User: What chemical problem does this site on PCu(A)C, a copper chaperone from Sphingomonadales, pose for a nanobody?

Target: MRHGIWPALMLALAVAACGETPAEAPAAEAGALTGVTVTQGRLSLPPVKGNPAAVYFEIANAGDKDLMIRAATVEGAASTQLHQMGTWNLQPSMDQLMQVPVPKGQTVKFAPGGLHVMVYELSDTLAAGGTTQVTLNLVGGETVTFPVEIRAAGDER

Starting nanobody: QVQLQESGGGLVQAGGSLRLSCTTSGRTDSISLMSWFRQAPGEEREFVGAILTRDGETDYADSVKGRFTISRDNAKNTFYLQMNSLKTEDTAVYYCAAGVFNRNTGTFEPAYWGQGTQVTVSS

In silico complex, binder last:
């Protein structure tokens, strides 16, 4: 298996690969939707076991239309909700069916203090230093799936 | 700034129809999502439906699918909620809300809300 990653293959692509770093992405796992890239996926575990976790990421839409995220799922968790801090999305009466647009040509950030995915009832298999998969469900039935790194509470890395 | 004003509410018999309007002004080109919500007395505010402002894709709450339709008239800076086959449980104050994307920060501004319009469905 390691024979396919020989240094000779790296040397053959050296001219074309000078501006590219293999460390950038599991972006190749960013779902089957043309022109959509998800980066910086991470899941922050709660400081108190049993409280919700939060998922953060950036989603770039270089496709040909605006997108609307209507839901998310996290492998190893029972349910999720889309939230935004300090906006109409954080009003208790509005959050159950929140949609998040991803305008054509834009990158939308899910980051602390703003948009995030609340994650409920985590399996014990979701441990710091591990990974899991997040799937975004779009209006129209399309999905985008990407990996997230699981981080301990308070881990700013 | 974005300003929103709902109109078109009123009293209607069950089984009837009503069209609400949400007229927008200000930075209207910055609106990426227009949503409708409703709130009955003593209830939490409930999502009704939304439209992507550029390409027109819509989404609806299960309770209104097939009965309500959201549309836009760009020339009038107005969004519509067409409500058909109205039921008494549709009685509520209806609000439009605008989602405004900030391209510089990659985040959404706090939502802009209209002041609401009353819909009353009598049996």

Expert: The site is mostly strands, with nonpolar methionine, proline and valine beside charged and amide side chains. A binder must cover the greasy parts while satisfying the polar groups it takes out of water. Every structure and outcome here is computed, with no experiment behind it. Numbering is sequential along each chain, not by an antibody scheme.

User: What does S35M do to the interaction?

Expert: It is predicted to loosen it greatly. Binder S35, in CDR1, has no stable target contact, yet methionine leaves no reliable binding pose. The longer side chain may lack room.

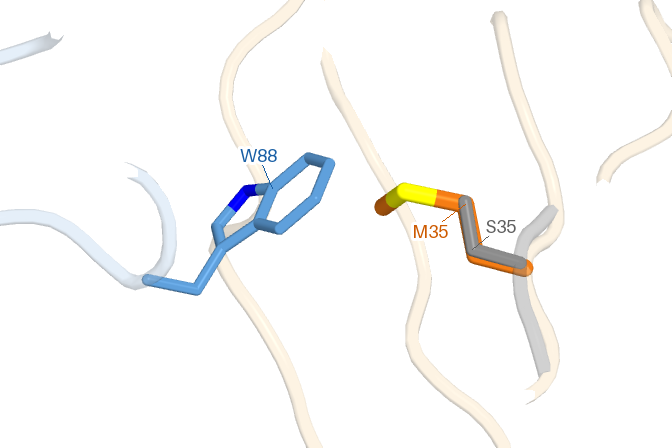
S35M overlaid on the parent pose near target W88, with the old side chain gray, the new one orange and the target blue. Here and below, any dashes link polar atoms that lie close in one sampled model; some don't hold up in repeat predictions, and the text doesn't count them.

User: Does A98Y improve recognition?

Expert: No, predicted recognition is far worse. Binder A98, at the base of CDR3, makes no lasting contact, and the variant finds no convincing placement. A bulky ring might disturb the loop's support.

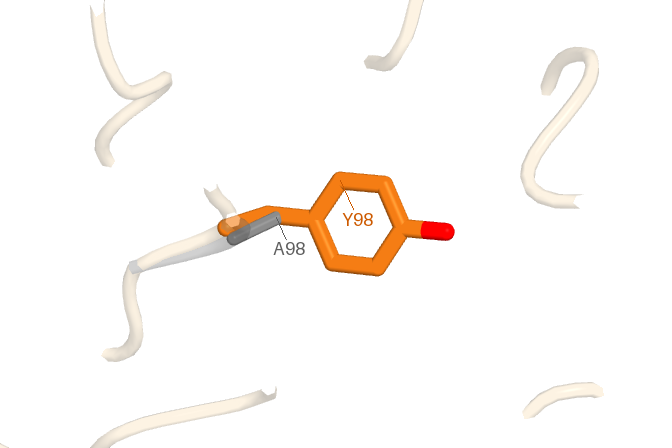
A98Y overlaid on the parent pose, with no target residue close enough to draw.

User: Does D55N make a better or a worse binder?

Expert: A much worse one, as modelled. Binder D55, in CDR2, hydrogen-bonds to the backbone of target D66, close to its like charge. Asparagine should ease that repulsion, yet the pose becomes uncertain, which the contacts don't explain.

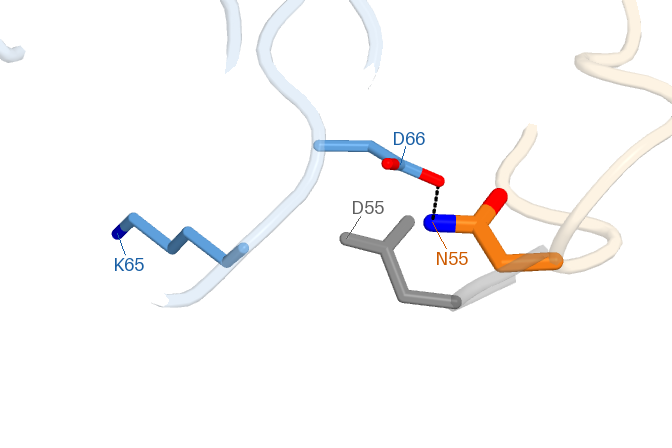
D55N beside target K65 and D66.

User: Does D59Q enhance affinity over the parent sequence?

Expert: No, predicted affinity falls sharply. Binder D59, in CDR2, forms a salt bridge with target R70, hydrogen-bonds to target Q99 and rests against target V139. Neutral, longer glutamine yields no dependable pose, suggesting that charge or reach matters here.

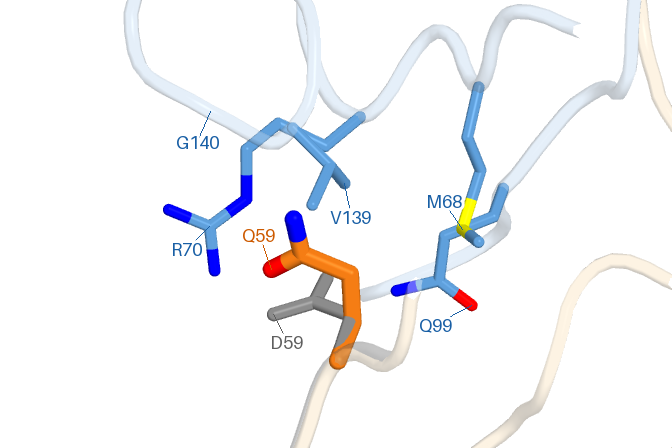
D59Q overlaid on the parent pose among target M68, R70, Q99 and V139.

User: How does T58V affect the interaction?

Expert: The modelled interaction holds about level. Either side chain at this CDR2 position only grazes target V139, so the hydroxyl seems dispensable. Binder D55 gains packing against target D66, but the starting sequence remains the parent.

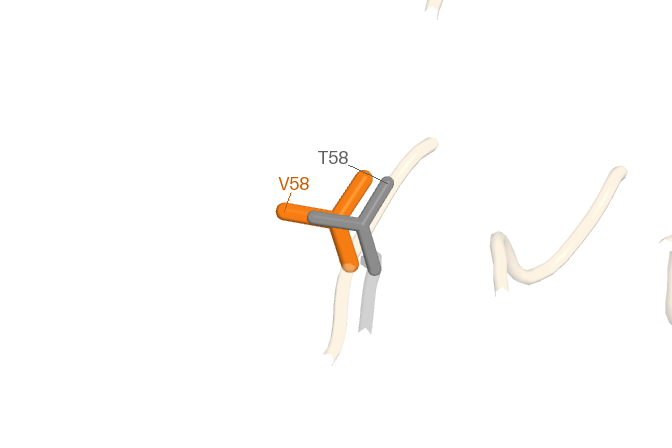
T58V, with no target residue near enough to show.

User: Does F108I improve recognition?

Expert: Yes, predicted recognition improves. In CDR3, isoleucine keeps the backbone hydrogen bond to target Q84 and the packing against target P101 and V108, and adds target L115. Binder D55 also settles against target D66. A branched aliphatic group may fit this nonpolar patch better than a flat ring. F108I joins the parent sequence.

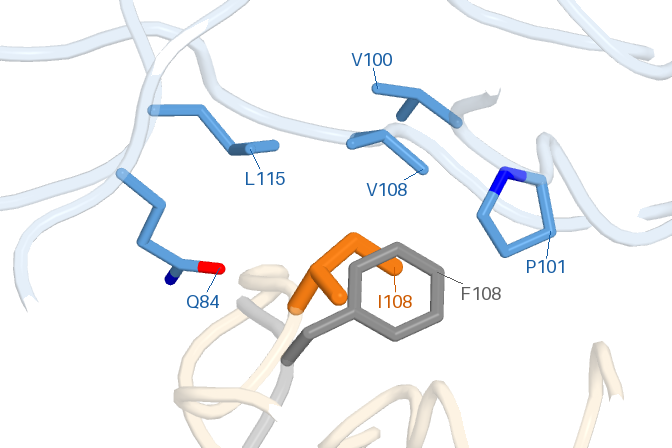
F108I among target Q84, P101, V108 and L115.

User: Is the binder better or worse with D59S?

Expert: Far worse in the prediction, with no trustworthy pose. Serine is short and uncharged, a poor substitute for aspartate against target R70, Q99 and V139. That glutamine also fails points toward the salt bridge.

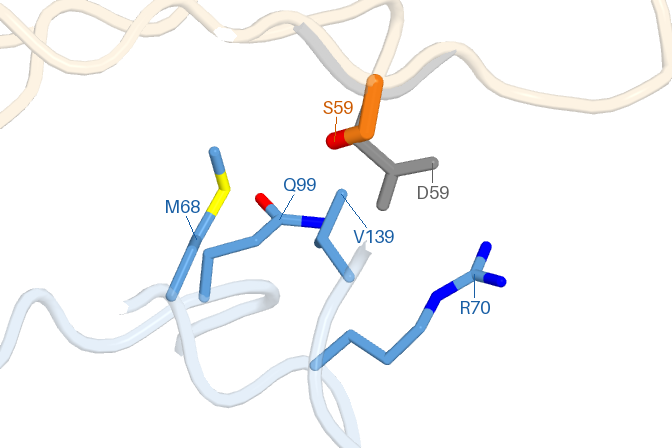
D59S overlaid on the parent pose near target M68, R70, Q99 and V139.

User: Does M34L/R54S/F101L enhance affinity?

Expert: No, expected affinity is greatly diminished. Binder position 34 has no steady contact either way. In CDR2, S54 trades packing and a salt bridge with target D66 for a hydrogen bond. In CDR3, L101 keeps target P103, Q106 and V108 but loses T107. Binder L52 also leaves target L67, and binder D55 loses its hydrogen bond. No single substitution can be blamed.

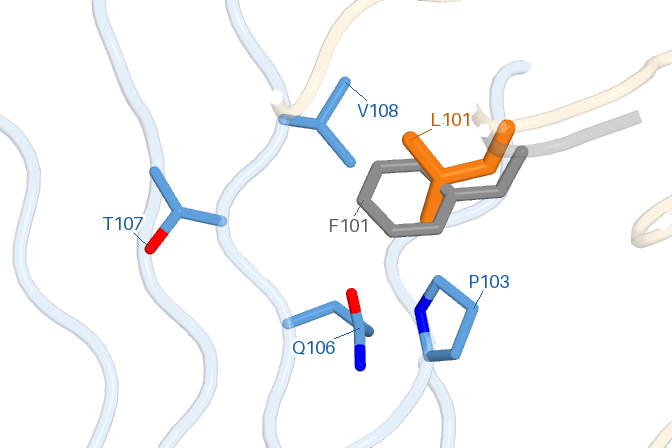
F101L against target P103, Q106, T107 and V108.

User: What does L33G/F101W/I108V do to the interaction?

Expert: It loosens it severely in the model, leaving no credible pose. Binder L33, in CDR1, covers target M68, Q99 and P101, and glycine removes that side chain. Meanwhile binder F101 grows and I108 shrinks, so any of three packing sites could be responsible.

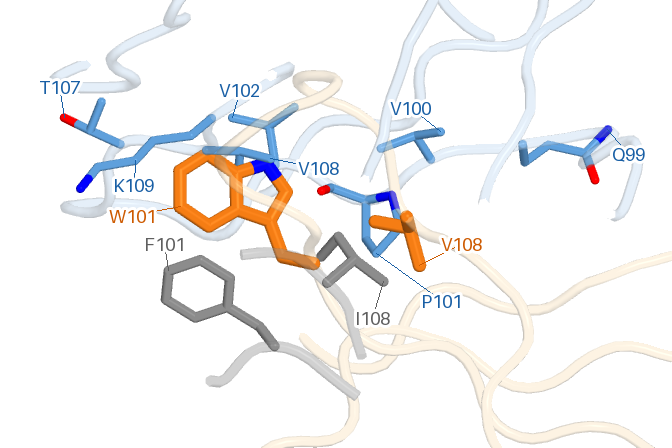
F101W/I108V overlaid on the parent pose near target P101, T107 and V108.

User: Does G106V improve recognition?

Expert: No, computed recognition worsens greatly. Binder G106, in CDR3, pairs backbone to backbone with target K109. Valine loses that hydrogen bond, perhaps because branching so near the backbone strains the loop. The pose shifts: binder S32 and L33 leave target P101 and binder F47 leaves target M98, while new packing forms at target D95, V100 and P101.

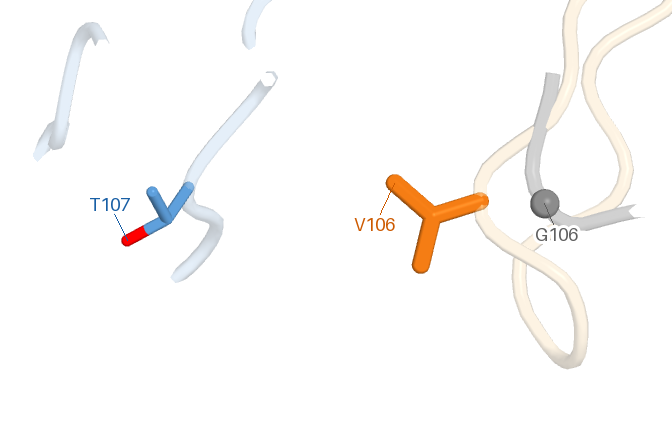
G106V near target T107, with the old binder overlaid on the new pose.

User: Does R54S/D55S/G99L make a better or a worse binder?

Expert: A better one, by prediction. Binder S54 hydrogen-bonds to target D66 in place of arginine's packing and salt bridge. S55 only brushes that residue, giving up a hydrogen bond but removing a like charge. In CDR3, L99 lightly touches target L97, Q99 and P101, where glycine has no steady contact, while binder L52 loses target L67. Less repulsion or extra nonpolar cover may help, but neither is isolated. All three substitutions enter the parent sequence.

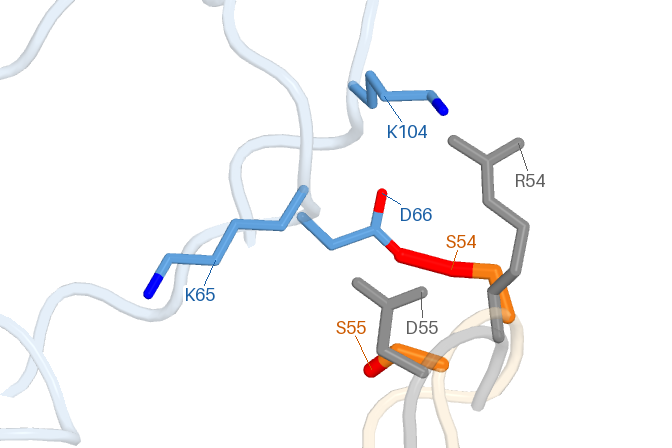
R54S/D55S near target K65, D66 and K104.

User: Does D59Y/I108F/P110T enhance affinity over that parent?

Expert: No, predicted affinity drops steeply. Binder Y59 lies against target M68, Q99 and V139 without aspartate's salt bridge or hydrogen bond. Binder F108 gains target V108 but loses the backbone bond to target Q84. In CDR3, T110 contacts target G86 instead of M85, and binder T107 gains target K109. Lost polar bonds plausibly outweigh the added packing.

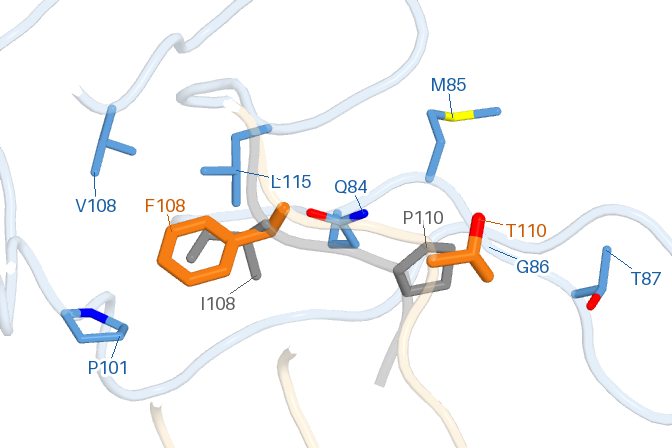
I108F/P110T near target Q84, M85, G86, P101, V108 and L115.

User: What does L33T/S55N/G106E do to the interaction?

Expert: It loosens the predicted interaction. Binder E106 keeps the backbone bond to target K109, adds a salt bridge to it, and packs against it and target T107. However, binder T33 loses target M68 and binder L52 loses target P101, while N55 still just skims target D66. The thinner nonpolar packing may cost more than the charge pair returns.

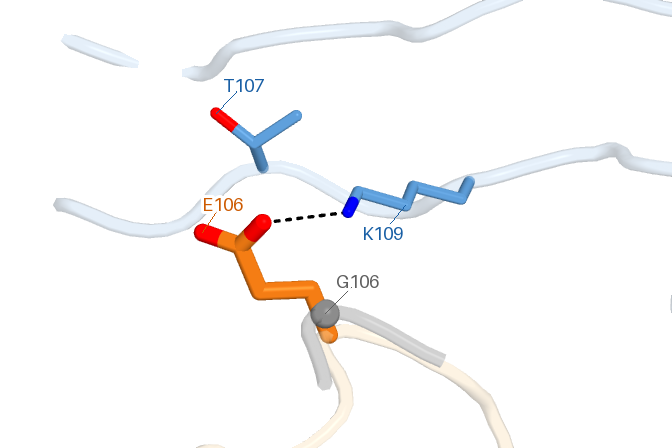
G106E beside target T107 and K109.

User: Does L33M/L52F/E109T improve recognition?

Expert: No, modelled recognition is much poorer, with no settled pose. Binder L33 and L52 share target M68 and P101, so reshaping both may crowd that patch. Binder E109, in CDR3, makes a backbone hydrogen bond to target Q84, which threonine could also disturb.

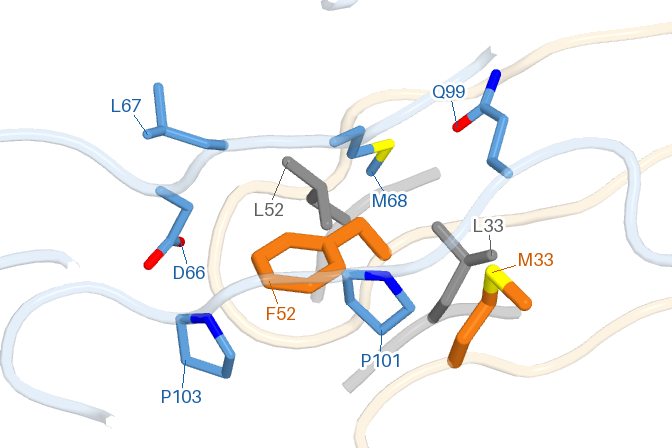
L33M/L52F near target D66, M68, Q99 and P101.

User: Is the binder better or worse with R103P?

Expert: Neither, as it is predicted to stay comparable. Binder R103, in CDR3, leans on target Q106, which proline hardly reaches, so that contact seems to contribute little. The parent sequence keeps arginine.

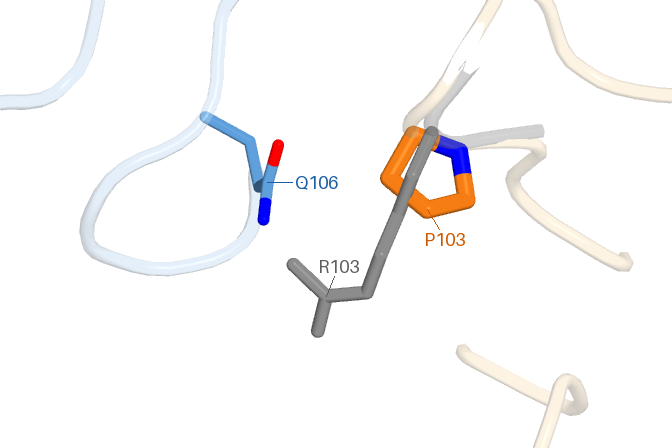
R103P beside target Q106.

User: Does G56S enhance affinity?

Expert: No, expected affinity is comparable. Neither residue at this CDR2 position engages the target steadily, and the loop apparently accepts a small side chain. The substitution is not carried forward.

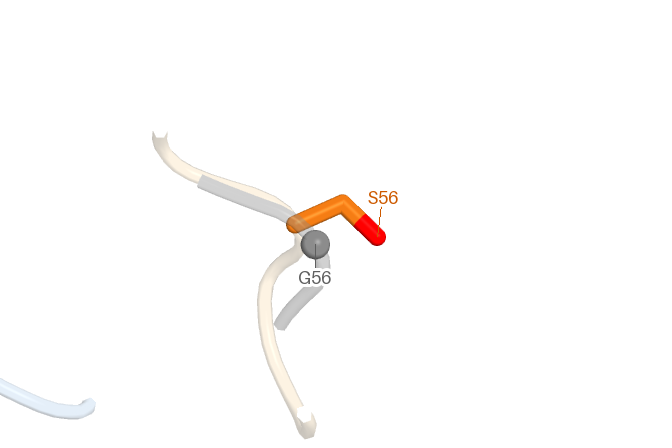
G56S, with no target residue within drawing range.

User: How does L33W/A50S/F101N affect the interaction?

Expert: It greatly loosens the computed interaction, and no reliable pose remains. Tryptophan may overfill binder L33's place against target M68 and P101, while polar asparagine removes the ring spanning target P103, Q106, T107 and V108. Binder A50, in CDR2, only grazes target Q99, but the three effects cannot be separated.

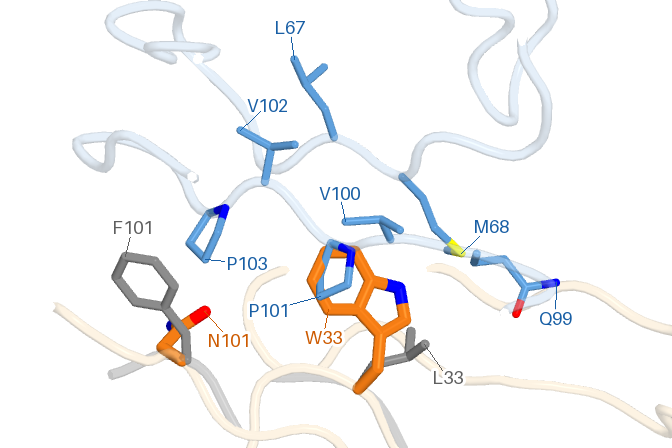
L33W/F101N overlaid on the parent pose near target M68, Q99, P101 and P103.

User: Which design is best overall, and what does this target want?

Expert: The best carries R54S/D55S/G99L/F108I. It is predicted to bind far better than the start, with a confidently modelled interface.

Final sequence: QVQLQESGGGLVQAGGSLRLSCTTSGRTDSISLMSWFRQAPGEEREFVGAILTSSGETDYADSVKGRFTISRDNAKNTFYLQMNSLKTEDTAVYYCAALVFNRNTGTIEPAYWGQGTQVTVSS

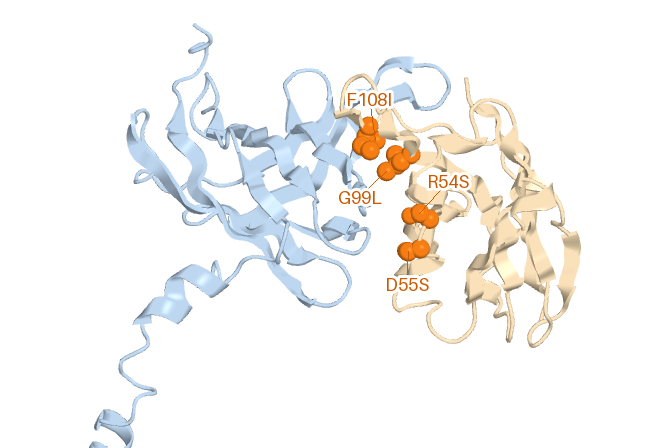
The final complex, with the target pale blue, the binder pale orange and side chains that differ from the start as orange spheres.

The predictions favor aspartate at binder position 59, facing target R70 and Q99, and isoleucine at 108, against target P101 and L115. They favor a CDR3 that keeps its backbone hydrogen bonds, from binder T105 and G106 to target K109 and from binder I108 and E109 to target Q84. Serines at binder 54 and 55, near target D66, and leucine at 99 are supported only as a set.

Binder L33 and L52 cover target M68 and P101, and binder F101 spans the neighboring strand. These appear worth keeping, though they change only in combined variants. Framework F37, F47 and W113 add aromatic packing against target M98, Q99 and W88, but are untested.

The predictions disfavor losing the charge at binder 59, valine at 106, methionine at 35, tyrosine at 98, and D55N on its own. They also suggest that new contacts rarely pay when established polar bonds or nonpolar packing are lost in exchange.